The target was a glutamine amidotransferase domain-containing protein from Helicobacter.

Target sequence: MRLGVTQRIYYYEAYDEYWECLDSRLYTFLRECGFESIGLSCTQSAEDILEICDGIVLSGGNDIGTYKQRDIFEHNLIACALNRHKKILGICRGMQMIAAFFGSKLKRSSHAIGYSHELQGVFNHRVTSFHNYTIDSLPYSFSILASVDNEIEAIENGKSLGIMWHPEREVDQKTRNIDKQVITSFFRGDMI

Starting binder sequence: GRESWSEEDLEQIYELLAEIYNSGLTDEDYEEAIEIMQDAFEEGESAEELIEKLREFLERVRR

This is the structural model for those sequences.
């Protein structure tokens, strides 16, 4: 199973260059789940990407609104993937992009960067916050899988899965194995 | 409250959104597309109302 993975934009000020890049730990994590993954450029055709990818992973990084070319590309990917009945995983920012696609707004999170907390809901393992924003409301057709302190941390609707934490950054093997099983089951059709 | 949208309605909405986002939107048009979806969510619009708005929007941005 091949997954297309979106990248963040890094502005290299010295030469006025815009680089597309991704924390390599996400590629490592997806390989541990048994997936082949390829990095996507926001200059590519979403239609062409969905011809060769079985699913899409929307990565973290850049606040929504910072690089509109990335924002537009990711919403195009979501629309194309849904139209082709292919699954989408959103990680951190990626969950926010899924929610925004369905009309939900963002609000500032009450969690500080680096805040460690136990999830409440279907998932109850410990995760760490690395985000400034959370979704304001549950998007249309989604169920809440986890929350903490009245902030939604995970959502799903069978075709899309959003999580607000970074499974690729987990060092605790118990926690990491939980997230690997969840993500593997989601893409392979054994969703909770 | 919001009515349940049929799978056929969702497929049509997704097809329209794919055409819209693939049309080469300006930043301002993208912001308007997001507002259309936000308004539909907040107002509990029917699928028919949203589809009509998306079709009109697509026609305008293609011109």
């Amino acid at each position: 199973m091949r997954l297309g993975v979106t990248q963040r934009i890094y502005y290299y000020e010295a030469y006025d260059e815009y680089w597309e890049c991704l924390d390599s730990r996400l590629y490592t994590f997806l390989r541990e789940c048994g997936f082949e993954s390829i990095g996507l450029s926001c200059t590519q055709s979403a239609e062409d990407i969905l011809e060769i990818c079985d699913g899409i992973v929307l990565s973290g990084g850049n606040d929504i609104g910072t690089y509109k070319q990335r924002d537009i590309f990711e919403h195009n990917l979501i629309a194309c993937a849904l139209n082709r009945h292919k699954k989408i995983l959103g990680i951190c920012r990626g969950m926010q992009m899924i929610a925004a696609f369905f009309g939900s707004k963002l609000k500032r999170s009450s969690h500080a960067i680096g805040y460690s907390h136990e999830l409440q809901g279907v998932f109850n393992h410990r995760v760490t916050s690395f985000h400034n924003y959370t979704i304001d409301s549950l998007p249309y057709s989604f169920s809440i899988l986890a929350s903490v302190d009245n902030e939604i941390e995970a959502i799903e609707n069978g075709k899309s899965l959003g999580i607000m934490w970074h499974p690729e950054r987990e060092v605790d093997q118990k926690t990491r194995n939980i997230d690997k099983q969840v993500i593997t089951s989601f893409f392979r059709g054994d969703m909770i | 409250g919001r009515e349940s949208w049929s799978e056929e309605d969702l497929e049509q909405i997704y097809e329209l959104l794919a055409e819209i986002y693939n049309s080469g939107l300006t930043d301002e048009d993208y912001e308007e597309a997001i507002e259309i979806m936000q308004d539909a969510f907040e107002e509990g619009e029917s699928a028919e109302e949203l589809i009509e708005k998306l079709r009109e929007f697509l026609e305008r941005v293609r011109r």

All structures and outcomes here came from computational prediction, and none was measured in an assay.

## Trial 1

The R2->G + E11->F + Q38->V variant was predicted to bind far more weakly than the starting binder, which remained the template (the best design so far). Loop residue R2 had rested against target Y140, E11 in helix 1 against target H85, and Q38 in helix 2 against target G103 and K105. The variant could not be placed reliably, and no single mutation could be blamed.

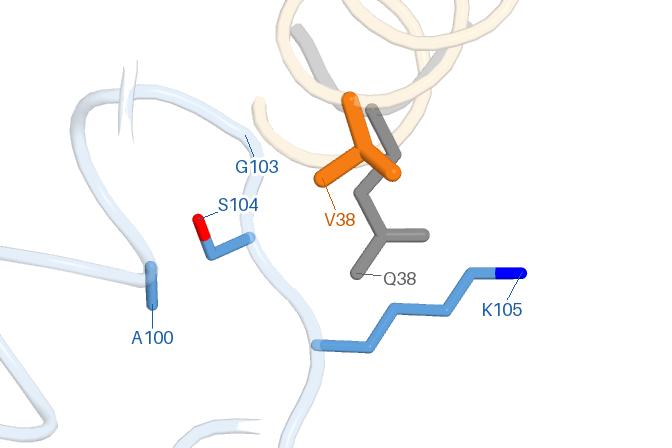
Q38->V overlaid on the earlier pose near target A100, G103, S104 and K105, with the old side chain gray, the new one orange and target residues blue. Here and below, any dashes link polar atoms that lie close in one sampled model; only those that persist from model to model count as bonds in the text.

## Trial 2

Introducing G1->N raised predicted binding. The N-terminal glycine had made no consistent contact, whereas asparagine grazed target Y140. So light a touch did not clearly explain the gain. This variant became the template.

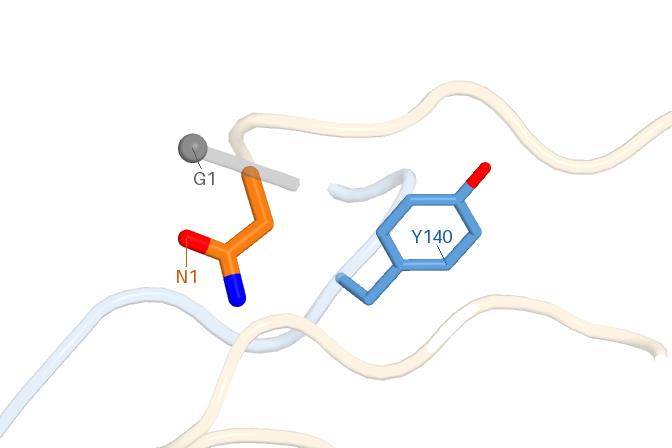
G1->N near target Y140, with the old binder overlaid on the new pose.

## Trial 3

Computed affinity following S4->D + Y14->E + Y30->N turned out far lower, and no dependable complex emerged. Loop residue S4 had only brushed target Y140. In helix 1, however, Y14 had lain against target L82, F101 and F102, a hydrophobic patch ill suited to a carboxylate. In helix 2, Y30 had covered target D71, I72 and H75 and hydrogen-bonded to the histidine. Losing these rings was a plausible cause.

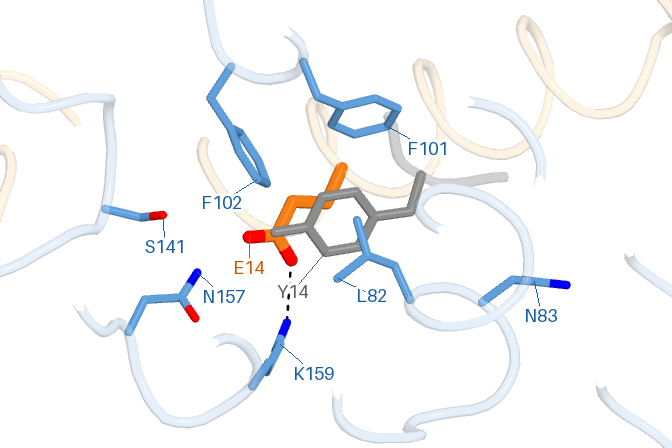
Y14->E near target L82, N83, F101 and F102.

## Trial 4

Modeled here was N1->S + E11->D + Y14->W, which appeared to impair binding severely. The binder shifted, and none of the new residues maintained the former contacts with target Y140, H85 or the L82/F101/F102 patch. Binder F41 also left target S137 and P139. Tryptophan may have fitted the tyrosine site poorly, although it was not tested alone.

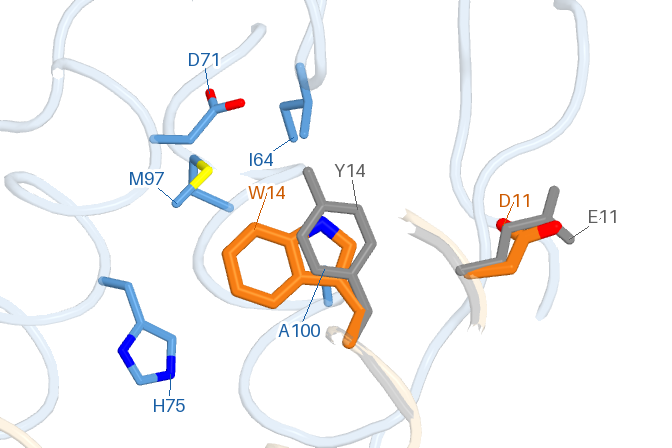
Y14->W + E11->D near target I64, D71, H75, M97 and A100, with the old binder overlaid on the new pose.

## Trial 5

When Q38->Y was introduced into the template, predicted binding was greatly weakened. Tyrosine lay against target G103 and K105 as glutamine had, but the salt bridge from binder E42 to target K105 disappeared. The rigid ring may have suited this polar loop less well than a flexible amide.

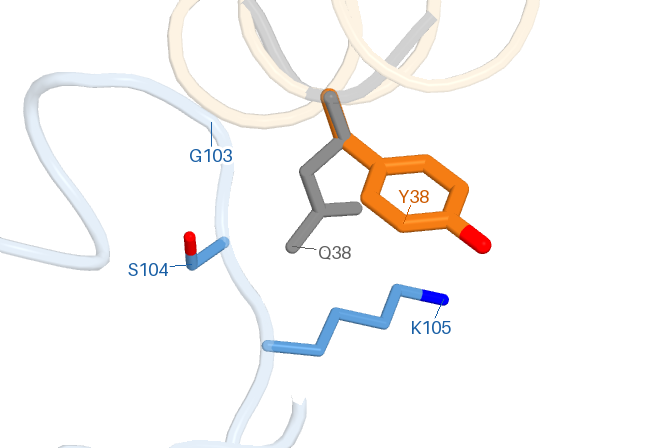
Q38->Y beside target G103, S104 and K105.

## Trial 6

Modeled binding by the E11->N + M37->Q variant surpassed that of the template. N11 only skimmed target N83 and H85, where E11 had leaned on the histidine. In helix 2, M37 had made glancing contact with target F101, F102 and G103. Q37 instead sat against target F101 and hydrogen-bonded to its backbone and to target H75, using an amide that methionine lacks.

Binder Y21 gained a backbone hydrogen bond with target N76, binder Q38 bonded to the target A100 backbone, and binder I34 met target H75. Binder A18 lost target A79, while binder Y30 lost target D71 and its bond to H75. The new polar network plausibly explained the gain, though neither mutation was isolated. Both entered the template.

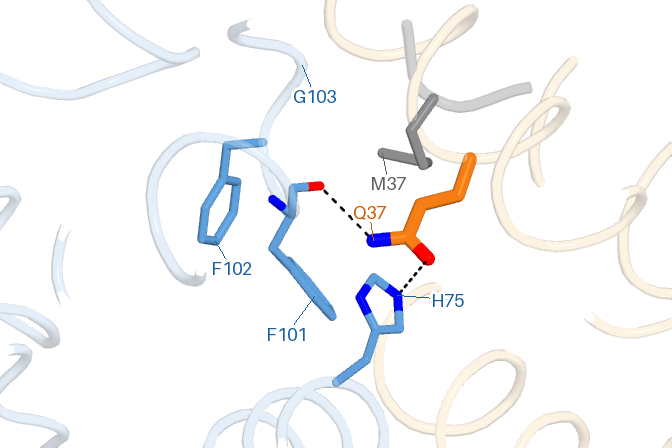
M37->Q beside target H75, F101, F102 and G103.

## Trial 7

The Y21->P + I34->V + F41->G variant was expected to bind far more weakly than the template. In helix 1, Y21 had engaged target H75 and N76, but the helix-disrupting proline merely grazed target I72. In helix 2, V34 lost target H75, and G41 lacked the ring that had met target F102 and Y140. The binder moved, and its W5 left target Y140. All the substitutions removed bulk, probably undermining the fit.

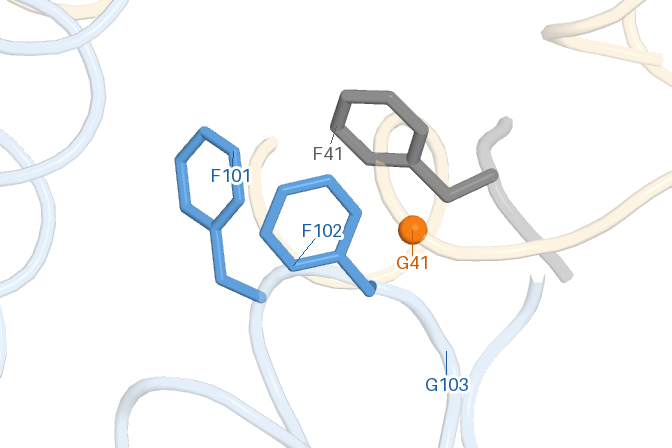
F41->G near target F101, F102 and G103, with the old binder overlaid on the new pose.

## Trial 8

Introducing A18->W sharply lowered predicted binding. This helix 1 alanine had fitted against target C80 and N83. Tryptophan reached target E47, A79 and C80, but the binder was displaced, losing its W5 contact with target Y140 and its Y21 backbone bond with target N76. The site seemed too tight for an indole.

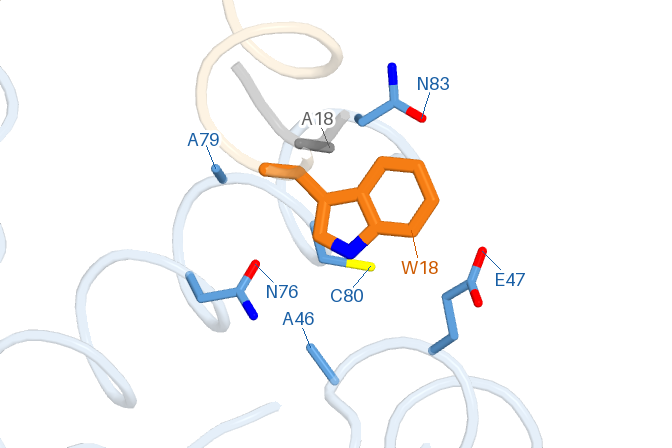
A18->W among target E47, N76, A79, C80 and N83.

## Trial 9

Computed affinity following Y21->L turned out much lower. Leucine still lay against target H75 and N76, but the hydrogen bonds with both were lost. Binder Y30 recovered its contact with target D71 and its bond to H75, while binder A18, N22 and Q38 lost contacts with target N83, E47 and A100, respectively. In this template, the smaller, nonpolar side chain apparently could not stand in for tyrosine.

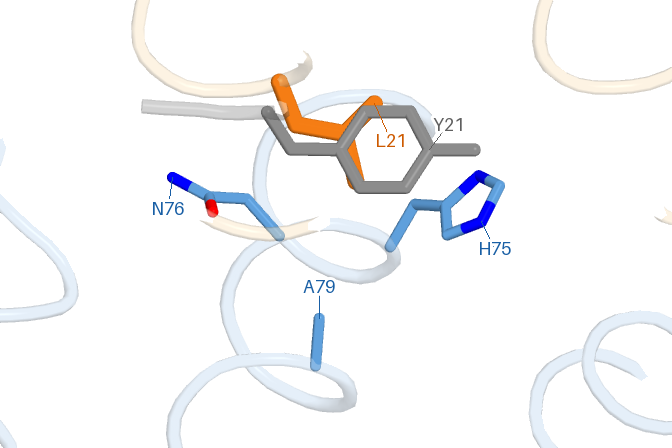
Y21->L beside target H75, N76 and A79.

## Trial 10

The L10->E + F41->N variant was modeled next and appeared to impair binding greatly. Position 10 in helix 1 lost its faint contact with target Y140. N41 touched target G103 and Y140 and bonded to the Y140 backbone, but gave up target F102. Binder W5 lost its own backbone bond with target Y140. A small amide was probably a poor replacement for a ring among aromatic neighbors.

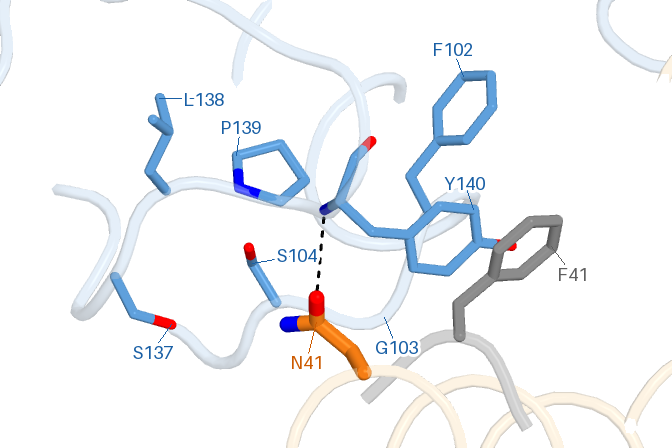
F41->N near target F102, G103, P139 and Y140.

## Trial 11

When L10->F + E15->Y was introduced, predicted binding was severely weakened, and the binder's position became uncertain. These helix 1 residues had only brushed target Y140 and N83, respectively. Added bulk may have crowded the interface edge, but the contacts did not establish a cause.

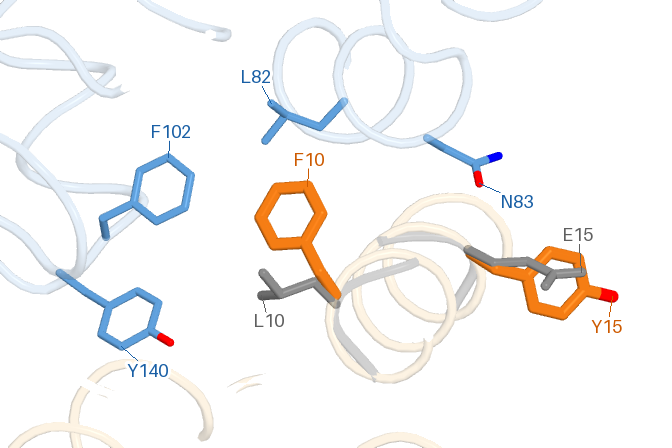
L10->F + E15->Y overlaid on the earlier pose near target L82, N83, F102 and Y140.

## Trial 12

Predicted binding by the R2->Y + N11->R variant trailed far behind that of the template, with no reliable arrangement of the complex. R2 had rested on target Y140, and N11 had skimmed target N83 and H85. Either removing the loop's arginine or adding a long cation to helix 1 could have been responsible.

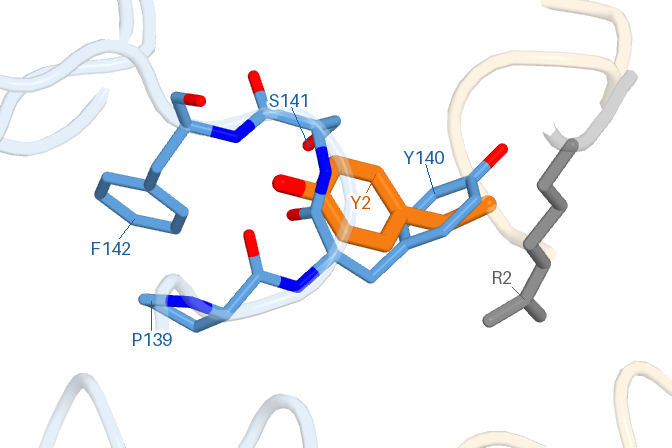
R2->Y overlaid on the earlier pose near target P139, Y140, S141 and F142.

## Trial 13

The E3->F variant was expected to bind much more weakly than the template and could not be positioned with confidence. Loop residue E3 had scarcely reached target Y140, so its contacts did not explain so large a loss.

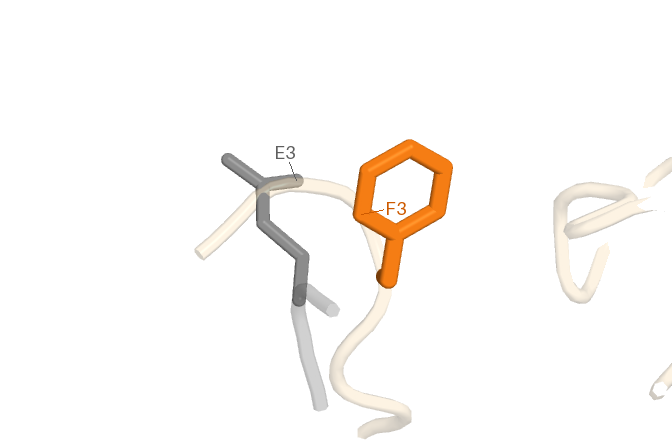
E3->F overlaid on the earlier pose, with no target residue close enough to be drawn.

## Trial 14

Introducing F41->N alone lowered predicted binding. Asparagine hydrogen-bonded to the backbone of target G103 and Y140, yet this apparently did not compensate for losing the ring against target F102 and Y140. Bonds from binder W5 to target Y140 and from binder Q37 to target H75 also disappeared. The drop was milder than in trial 10, suggesting that L10->E had carried its own cost.

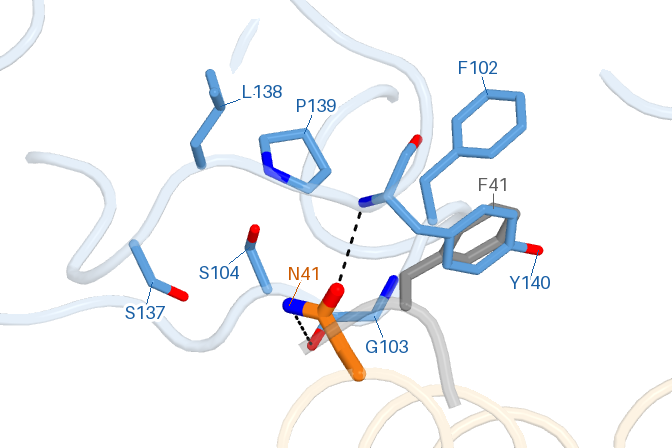
F41->N near target F102, G103 and Y140, with the old binder overlaid on the new pose.

## Trial 15

Computed affinity following Y14->I + E15->Y turned out far lower, and no trustworthy complex was obtained. Y14 had lain against target L82, N83 and F102, with E15 just reaching target N83. Isoleucine lacks tyrosine's flat ring, but E15->Y had also featured in the loss in trial 11, leaving the cause unresolved.

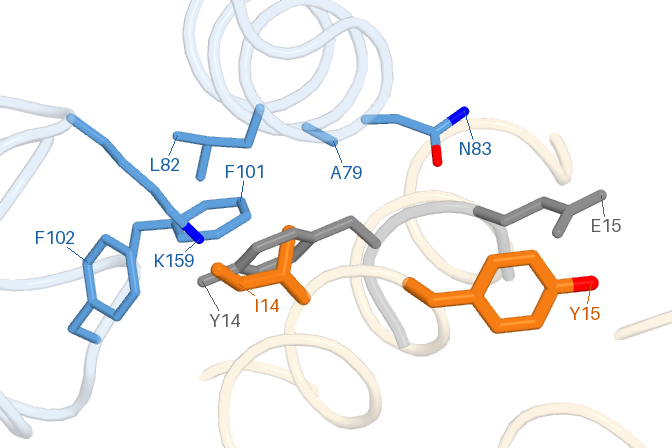
Y14->I + E15->Y near target A79, L82, N83, F101 and F102.

## Trial 16

Modeled in this case was Y14->M + N22->S + Q38->L, which appeared to impair binding severely and left the binder's placement unresolved. Besides removing the ring beside target L82 and F102, it replaced the amides that had hydrogen-bonded to target N76 (N22, helix 1) and the target A100 backbone (Q38). Serine may have been too short, and leucine's side chain cannot form such bonds.

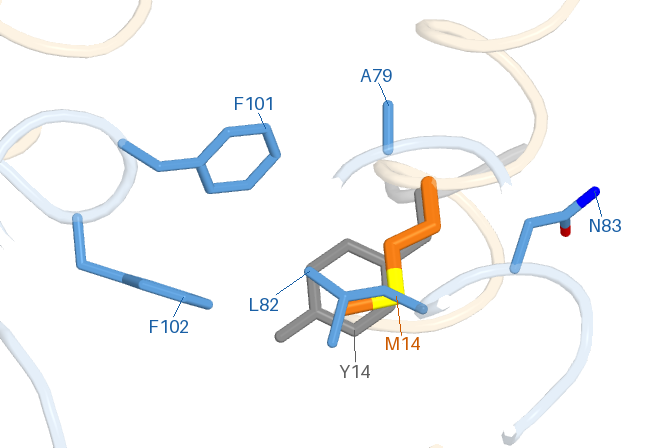
Y14->M overlaid on the earlier pose near target L82, N83, F101 and F102.

## Trial 17

When E3->P + Q38->R was introduced, predicted binding was greatly weakened, and no dependable pose was found. E3 had been peripheral, while Q38 had bonded to the target A100 backbone. Arginine would bring positive charge near target K105, though position 3 had already proved sensitive by itself.

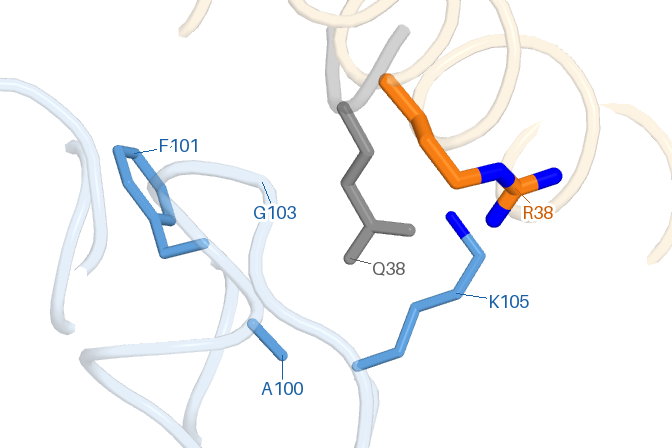
Q38->R overlaid on the earlier pose near target A100, F101, G103 and K105.

## Trial 18

Modeled binding by the Y21->L + A33->L + I34->L variant exceeded that of the template. L21 lay against target H75 and N76 without tyrosine's hydrogen bonds. In helix 2, position 33 stayed clear of the target, and L34 only grazed target H75 and A100, where I34 had sat against the histidine. Binder Y14 gained target F101 and binder Y30 regained target D71 and its H75 bond, while binder A18 lost target C80 and N83.

Those gains had also appeared with Y21->L alone in trial 9, so they did not explain the reversal. One or both helix 2 mutations made the difference, perhaps by repacking the binder's helices. All three were kept.

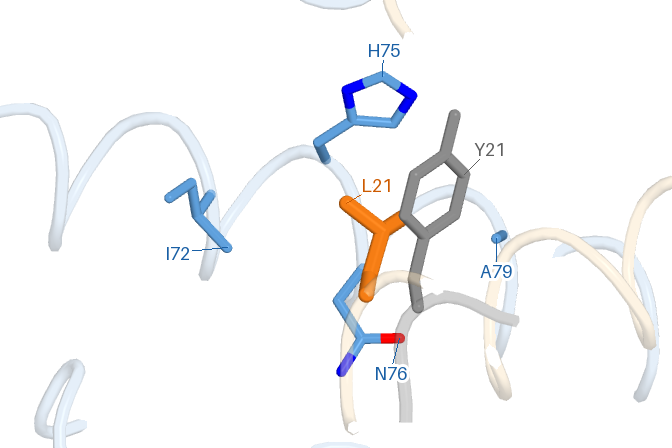
Y21->L near target I72, H75, N76 and A79.

## Final design and target preferences

The best design combined G1->N + E11->N + Y21->L + A33->L + I34->L + M37->Q. It had a confidently modeled interface and was predicted to bind far better than the starting binder.

Final binder sequence: NRESWSEEDLNQIYELLAEILNSGLTDEDYEELLEIQQDAFEEGESAEELIEKLREFLERVRR

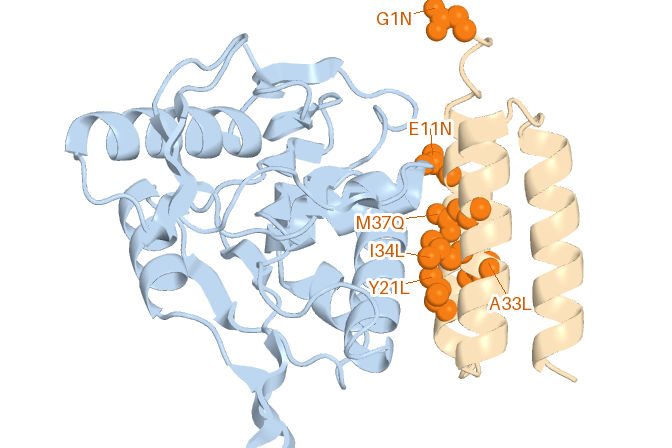
The final complex, with the target pale blue, the binder pale orange and side chains differing from the start as orange spheres.

The predictions favored aromatic binder residues on the target's nonpolar surfaces: Y14 against L82 and F101, F41 against F101, F102 and Y140, and Y30 across D71, I72 and H75. Of these, only F41 was changed in isolation. Binder L17 added contact with target F101, and binder R2 and W5 held target Y140. Leucine at position 21 was favored only alongside the changes at 33 and 34.

Amides suited the polar sites, with binder N22 bonding to target N76, Q37 to target H75 and the F101 backbone, and Q38 to the target A100 and S104 backbone. At the edges, binder E7 and E31 formed salt bridges with target K159 and K68.

Single mutations argued against large aromatics at binder positions 3, 18 and 38, and against exchanging F41 for a small polar residue. Combined mutations suggested, less firmly, avoiding replacement of Y14, a charge at position 10 or proline within helix 1.